# A nanobody against a nuclear transport factor 2 family protein from Maritalea

Target sequence: MSMRMHQTLLDLERAILAPNNRANTDFLMNMLTSDFLEVGASGTRYTRANIIEHLREKPGFDGPRSIENFFAKQLSEDTWIVNYRIPETSTQRTSIWQKRGGEWKMRFHQGTVEQKNKALSH

Starting nanobody, numbered sequentially like the target rather than by an antibody scheme: QVQLVESGGGLVQAGGSLRLSCAASGSISNIESQGWYRQAPGKERELVAAIYSGGSTDYADSVKGRFTISRDNAKNTVYLQMNSLKPEDTAVYYCNFQLVYKGKNYFRIRDYWGKGTPVTVSS

Here is the predicted structure of the unmutated complex.
């Protein structure tokens, strides 16, 4: 049922944002595909190996990260795309999740810094 | 649309207690989560407590053991019981509801926010 998928994908994104998990090499090896690619909000590109090494040295986040406006769409039986906002960093996020070996794993992630725009009247 | 109305904030001395309430207007049946956030001057908004549709909860480390989130599903209302208040708890407290909307091959979670209720804890 589609109810399970929204909880599954949201829980997976929350887990990736958790500081304890970001410092955990085994967790990341299990959650990211071997051909994982990330484009960071700064434009830096990471492979699975690069991001794991980076996070081991600098686990990041000093506190909880919120997920706003979570959107997910199924692209195929085994593939979902998600988009959401992290208000604490003012970034938009896009992830692609693929089912591999019976498990959902992150294939792609991109962060984009929001422009400093005034709210539009409408 | 959904409007959230907070109440229960105010001025209290350190060690005191407050109970915040947040009620949703309108008919809603698709709540994924309800939560309380706070923002002190010059700081980022932070999660204080959340309760999810399955009943599990999350708390910020700074409030564990002192704050309790609860809800009344029949009234679409979420509560935050704040005990043993400290000056560091001074902030504007915001309630948040996340509602899930589903289509055939997609879902969207939309965030709804209250206007905030100020809490001041004097020493």
């Amino acid at each position: 049922m589609s109810m399970r998928m929204h909880q599954t994908l949201l829980d997976l994104e929350r887990a990736i944002l958790a500081p304890n998990n970001r410092a955990n090499t085994d967790f990341l090896m299990n959650m990211l595909t071997s051909d994982f690619l990330e484009v960071g909000a700064s434009g830096t590109r990471y492979t699975r190996a690069n991001i794991i090494e980076h996070l081991r040295e600098k686990p990041g986040f000093d506190g909880p990260r919120s997920i706003e406006n979570f959107f997910a769409k199924q692209l195929s039986e085994d593939t979902w795309i998600v988009n959401y906002r992290i208000p604490e960093t003012s970034t938009q996020r896009t992830s692609i999740w693929q089912k591999r070996g019976g498990e959902w794993k992150m294939r792609f992630h991109q962060g984009t810094v929001e422009q400093k725009n005034k709210a539009l009247s409408h | 649309q959904v409007q959230l109305v907070e109440s229960g904030g105010g001025l209290v001395q350190a060690g005191g207690s407050l109970r915040l309430s947040c009620a949703a207007s309108g008919s809603i049946s698709n709540i994924e989560s309800q939560g309380w956030y706070r923002q002190a001057p010059g700081k980022e908004r932070e999660l204080v407590a959340a309760i999810y549709s399955g009943g599990s909860t999350d708390y910020a480390d700074s409030v564990k053991g002192r704050f309790t989130i609860s809800r009344d599903n029949a009234k679409n209302t979420v509560y935050l019981q704040m005990n043993s208040l400290k000056p560091e708890d001074t902030a504007v407290y915001y309630c948040n509801f996340q509602l899930v909307y589903k289509g055939k091959n997609y879902f969207r979670i939309r965030d709804y926010w209250g206007k905030g209720t100020p809490v001041t804890v004097s020493s």

Every structure and outcome here is a computer's prediction, and none is a laboratory measurement.

## CDR3 and its surroundings

What happens when the starting design, our first parent, takes G54N in CDR2 and N105D in CDR3? Predicted binding is about the same, and the parent stays. Position 54 has no steady target contact with either side chain. D105 keeps the backbone hydrogen bond that N105 makes with target Q74 and adds a salt bridge to target K73. That bridge brings no evident gain, perhaps because water competes well for surface charges.

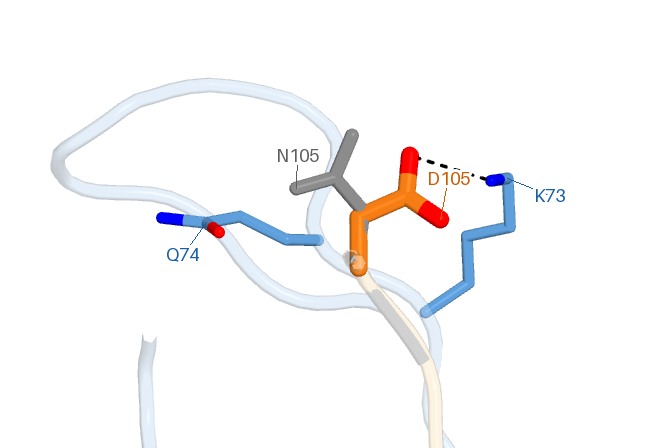
N105D beside target K73 and Q74, with the old side chain in gray, the new one in orange and target residues in blue. The close-ups each come from a single predicted structure, whose polar contacts are dashed; the description keeps to bonds found in a majority of the models.

How does a mutant with R108V and D111H, both in CDR3, compare? It is expected to be a weaker binder and is dropped. V108 lies against target F71, as the arginine does. H111 still touches target E68, but its hydrogen bond goes to the backbone of target I67 instead of N69. Meanwhile, the binder's Q98 loses its own bond to I67, so the histidine may be displacing a useful partner.

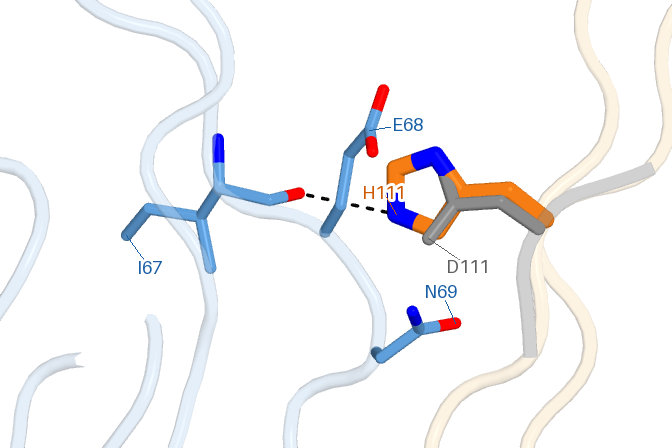
D111H with target I67, E68 and N69.

What if K102L and Y106L place leucines in CDR3? Predicted binding is weaker, so the parent remains. The parent's K102 rests against target M3 and H6 and hydrogen bonds to H6; leucine, with no polar tip, keeps only the packing on H6. The parent's Y106 spans target F71 and K73, whereas L106 reaches only K73. Either loss could account for the decline.

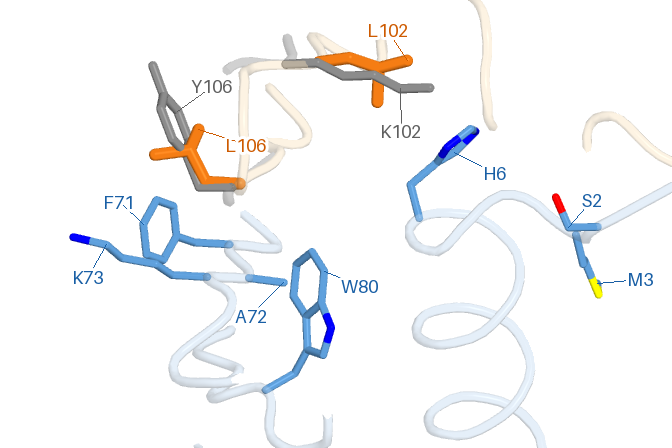
Y106L and K102L with target M3, H6, F71 and K73.

## Around target H6 and I67

What follows from adding acids through S53D in CDR2 and V100E in CDR3? The pair is predicted to destabilize the complex greatly and is discarded. In the parent, S53 only grazes target Q7, while V100 sits against target H6. No reliable binding arrangement emerges for the mutant, so its contacts cannot be read. Forcing a charge into the valine's small nonpolar contact is one plausible cost.

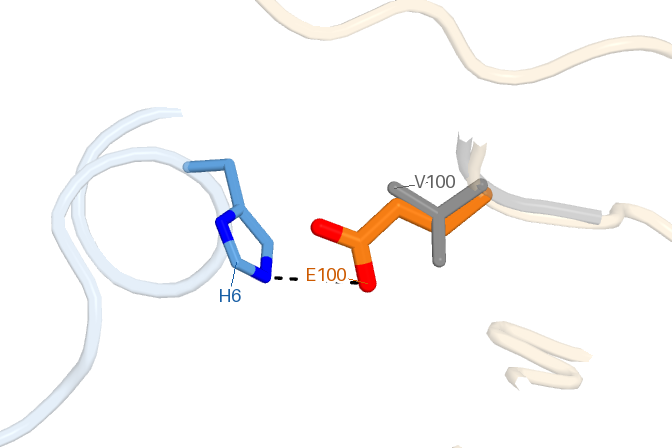
V100E next to target H6.

How does D111H fare alongside Q98I, also in CDR3? This mutant is expected to be a much weaker binder, and the parent is kept. The mutant's position on the target is uncertain. Isoleucine cannot make the side-chain hydrogen bond from Q98 to the backbone of target I67, and the contacts of D111 with target E68 and N69 are also at risk. Both D111H mutants disturb Q98, so their costs cannot be separated.

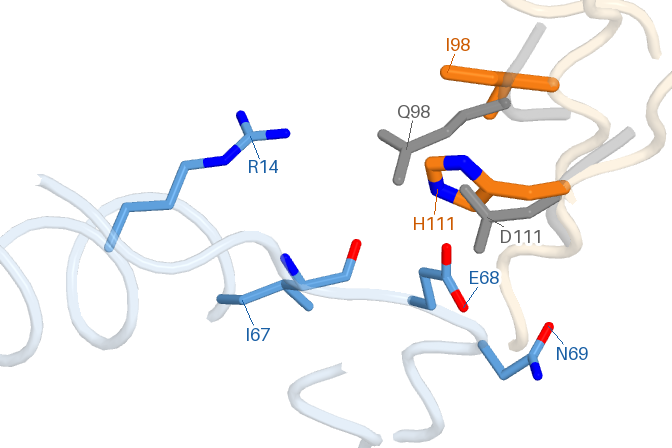
D111H and Q98I with target I67, E68 and N69.

## The strand and the adjoining helix

What do the smaller CDR3 side chains of Y106H and I109V do? Predicted binding is far weaker, and neither replacement is retained. The parent's Y106 covers target F71 and K73, while I109 touches target L10 and F70 and pairs its backbone with F70. The mutant cannot be placed with confidence. Histidine offers a smaller, more polar ring, which may cover the target's strand less well.

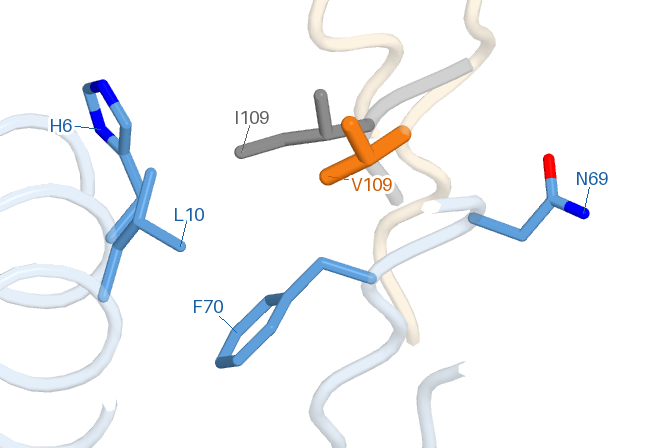
I109V overlaid on the parent's pose, with target L10 and F70.

And if I109V comes with F107I, also in CDR3? The result is expected to be a weaker binder, leaving the parent in place. The parent's F107 nestles among target M5, H6, L9, F70, A72 and W80. I107 keeps the backbone bond to A72 but packs only against F70 and W80, and V109 holds F70 while losing L10.

Elsewhere, the binder's E32 and V100 lose their contacts with target H6, and E32 comes near the like-charged target D11. The backbone pairing survives, but the hold on the helix appears to loosen.

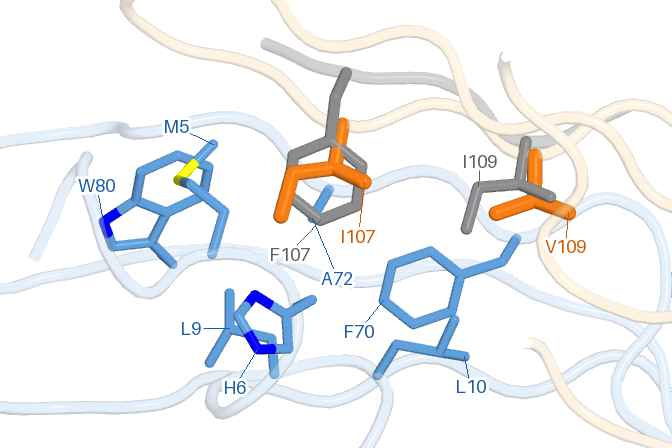
F107I and I109V with target M5, H6, L9, L10, F70, A72 and W80.

What comes of trading tyrosines for Y52S in CDR2 and Y106L in CDR3? These replacements are predicted to destabilize the complex severely and are set aside. The parent's Y52 lies against target R14, and serine has no ring to offer that arginine. Y106L again removes the ring beside target F71. With no dependable structure for the mutant, the loss of these broad surfaces is only a likely explanation.

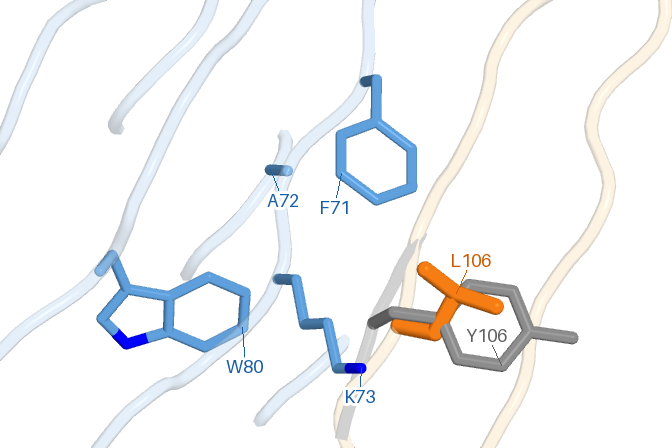
Y106L with target F71, K73 and W80.

What is the effect of adding hydroxyl groups to CDR3 with V100S and F107Y? Predicted binding is much weaker, and the parent stands. The mutant settles into no convincing pose. Serine removes nonpolar surface from the contact of V100 with target H6. Tyrosine keeps the ring of F107, but its hydroxyl may lack room or a partner among target M5, L9, F70 and W80.

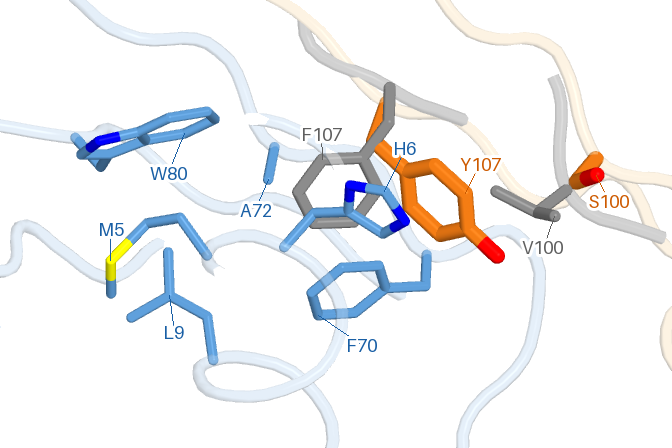
F107Y and V100S with target M5, H6, L9, F70 and W80.

How do the neighboring CDR3 replacements Y106V and F107K perform? They give what is expected to be a far weaker binder, which is not pursued. Its placement is unreliable, so the explanation rests on the parent. Valine offers target F71 and K73 less surface than Y106 does, and lysine brings a charge to the largely hydrophobic pocket that F107 fills.

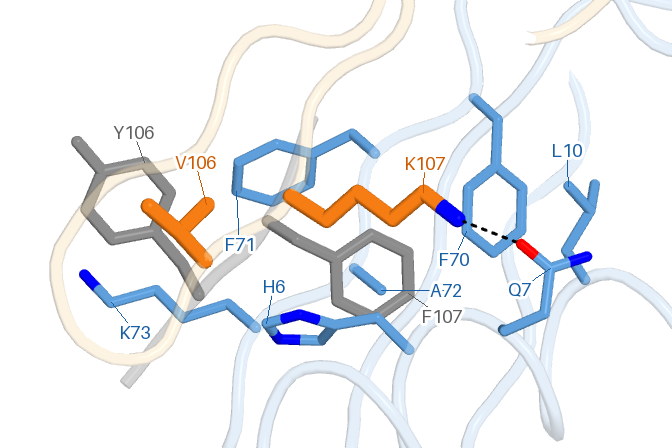
F107K and Y106V with target H6, F70, F71, A72 and K73.

What about Y106P and F107G at the same positions? A large destabilization of the complex is predicted, so the parent is unchanged. Again there is no trustworthy binding arrangement. Both aromatic rings are gone, and glycine has nothing to fill the pocket with. Proline and glycine also tend to disfavor regular strands, which could upset the backbone pairing of binder position 107 with target A72.

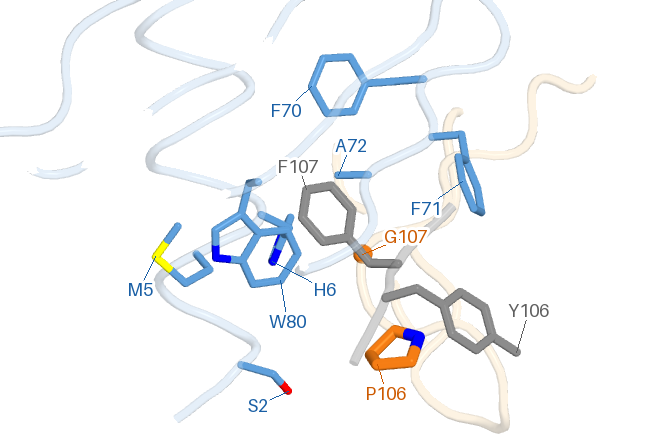
F107G and Y106P overlaid on the parent's pose, with target F70, F71, A72 and W80.

## Around target D11, R14 and F70

What happens when G54N in CDR2 is combined with I109T in CDR3? Predicted binding is much stronger, and this mutant becomes the parent. Where glycine has no steady contact, N54 now hydrogen bonds to target D11. T109 keeps the isoleucine's packing and backbone pairing with target F70 and adds a side-chain hydrogen bond to the F70 backbone. It no longer touches target L10, and the binder's D111 stops packing against target E68.

Threonine is branched like isoleucine and valine, but its hydroxyl can bond to the edge of the target's backbone. G54N brings no gain alongside N105D, which hints that T109 matters here, though the replacements may work together.

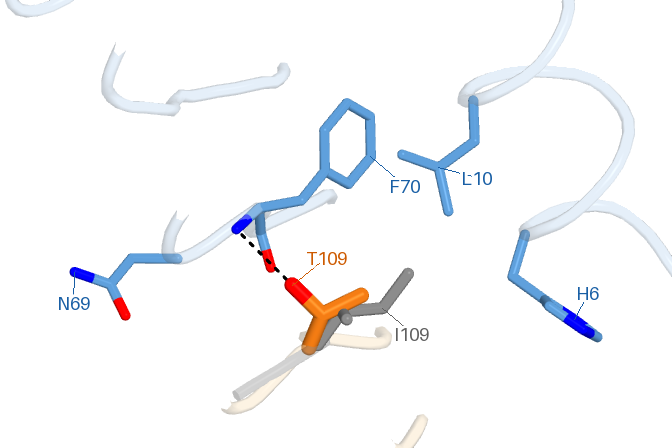
I109T with target L10, N69 and F70.

How does this parent respond to E32D in CDR1 and D58N in CDR2? The mutant is expected to be a stronger binder and takes over as parent, with N54 and T109 carried along. Before the change, E32 touches target L10 and forms a salt bridge with target R14, but also sits close to the negative target D11. The shorter D32 keeps the bridge without that repulsion.

The binder's F107 and T109 now reach L10, while its S53 loses a hydrogen bond to target Q7. N58 only brushes target P64 and R65, much as D58 brushes P64. The contacts point toward E32D as the source of the gain, but it is not tested alone.

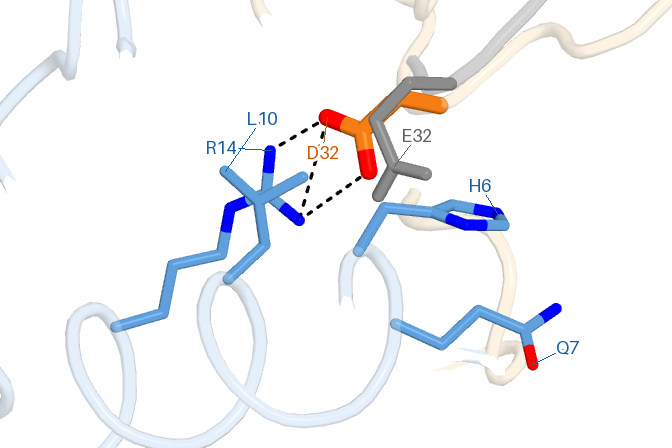
E32D with target H6, Q7, L10 and R14.

## CDR1, CDR2 and the aromatic side chains

What do Y52G in CDR2 and Y106M in CDR3 do to the current parent? Predicted binding is far weaker, and both are rejected. The nanobody docks differently: G52 is away from target R14 and just skims target D62 and G63, while M106 meets target F27 instead of F71 and K73. This suggests that one or both tyrosines help set the binder's orientation.

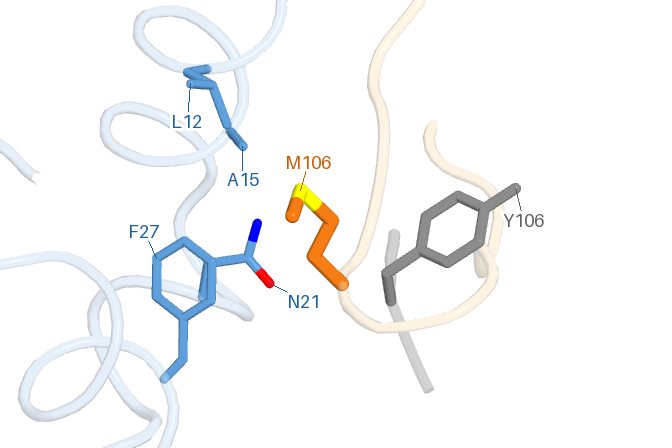
Y106M with the parent overlaid on the mutant's pose, showing target L12, A15, N21 and F27.

How does F107Y in CDR3 fare together with D32G in CDR1? The combination is predicted to destabilize the complex sharply, so the parent holds. No credible pose is found. Glycine cannot form the salt bridge of D32 with target R14, and tyrosine again brings a hydroxyl to the hydrophobic pocket. Both F107Y mutants do poorly, although each carries another suspect.

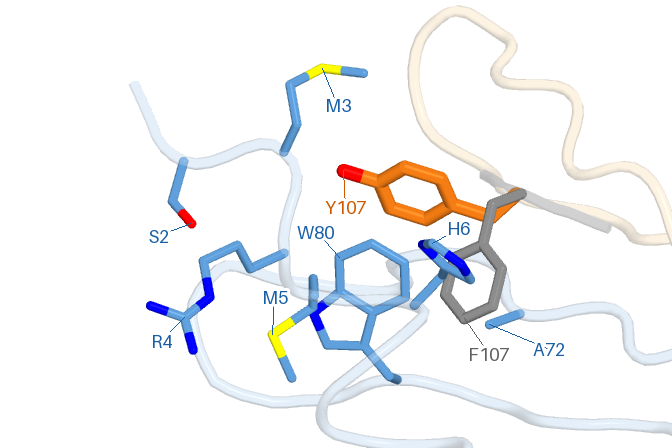
F107Y with target M5, H6, A72 and W80.

What results from S33R in CDR1 with Y52I in CDR2? This mutant is expected to be a much weaker binder and is not kept. S33 only lightly touches target R14, but R33 puts a positive charge beside it, and I52 loses the tyrosine's contact with that arginine.

The binder shifts, and its D32 exchanges the R14 salt bridge for a hydrogen bond to target H6. Its framework residues Y37 and L47 also let go of target S66 and P64. Repulsion and lost packing at R14 may therefore unsettle a wider area.

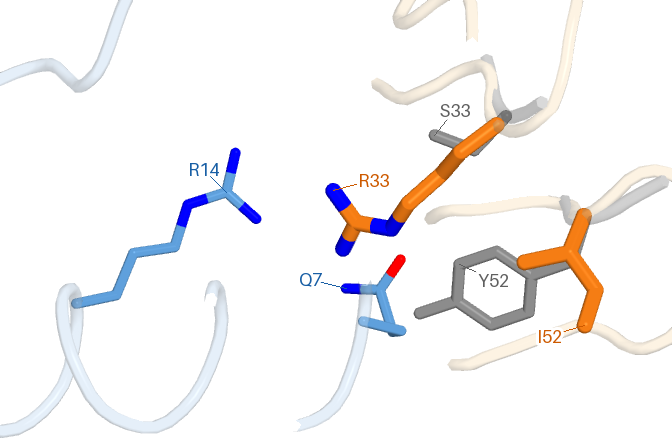
S33R and Y52I with the parent overlaid on the mutant's pose, showing target Q7 and R14.

What if Y52I is paired with F107L in CDR3? Predicted binding is again far weaker, and the parent is retained. The mutant's placement is too uncertain to show contacts. Both new side chains are hydrophobic, but neither is flat, so they may fit poorly where Y52 meets target R14 and F107 enters the pocket beside target W80.

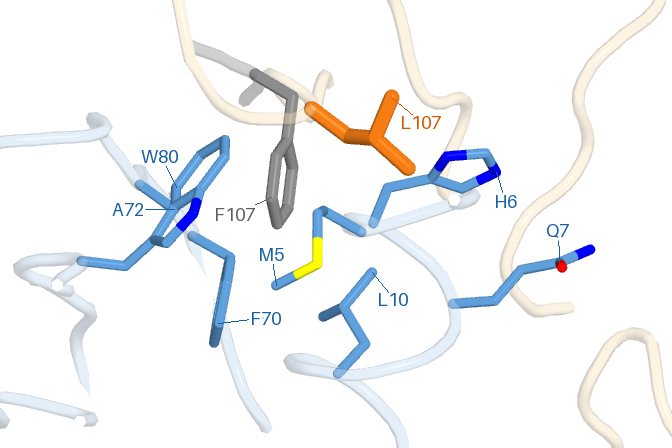
F107L overlaid on the parent's pose, with target M5, H6, L10, F70 and W80.

## The whole interface

The best design carries E32D, G54N, D58N and I109T. Its interface is modelled with confidence, and its predicted binding is much stronger than that of the starting nanobody.

Final sequence: QVQLVESGGGLVQAGGSLRLSCAASGSISNIDSQGWYRQAPGKERELVAAIYSNGSTNYADSVKGRFTISRDNAKNTVYLQMNSLKPEDTAVYYCNFQLVYKGKNYFRTRDYWGKGTPVTVSS

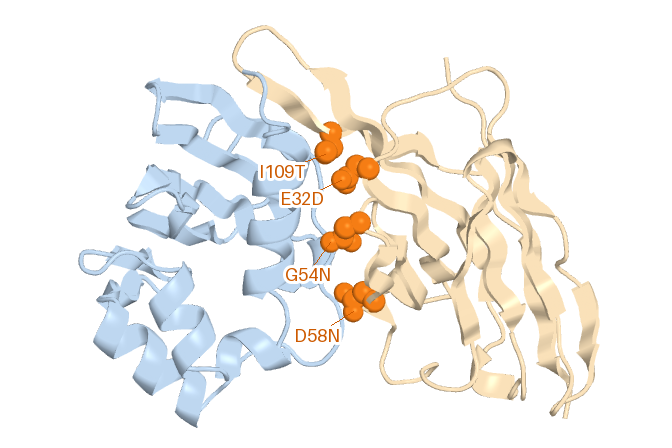
The whole final complex, with the target in pale blue, the binder in pale orange and the side chains that differ from the start as orange spheres.

The predictions favor a CDR3 that pairs its backbone with target F70, A72 and Q74 through binder positions 109, 107 and 105. Position 107 suits phenylalanine, which fills the pocket between the helix and target F70, A72 and W80. Position 106 suits tyrosine across target F71 and K73, and position 109 suits threonine, which both packs and hydrogen bonds at F70. The favored designs also keep V100 and K102 against target H6, and Q98 bonded to the backbone of target I67.

At target R14, the predictions favor a short acid at binder position 32 and tyrosine at 52. The framework's Y37 and L47 add contacts with target S66 and P64. The roles of binder N54 and N58 are less certain, since neither is among the final design's main contacts.

The predictions argue against replacing the rings at binder positions 52, 106 and 107, putting polar side chains at 100 or histidine at 111, and placing like charges near target D11 or R14. Because every mutant carries a pair of replacements, these preferences for single positions remain inferences.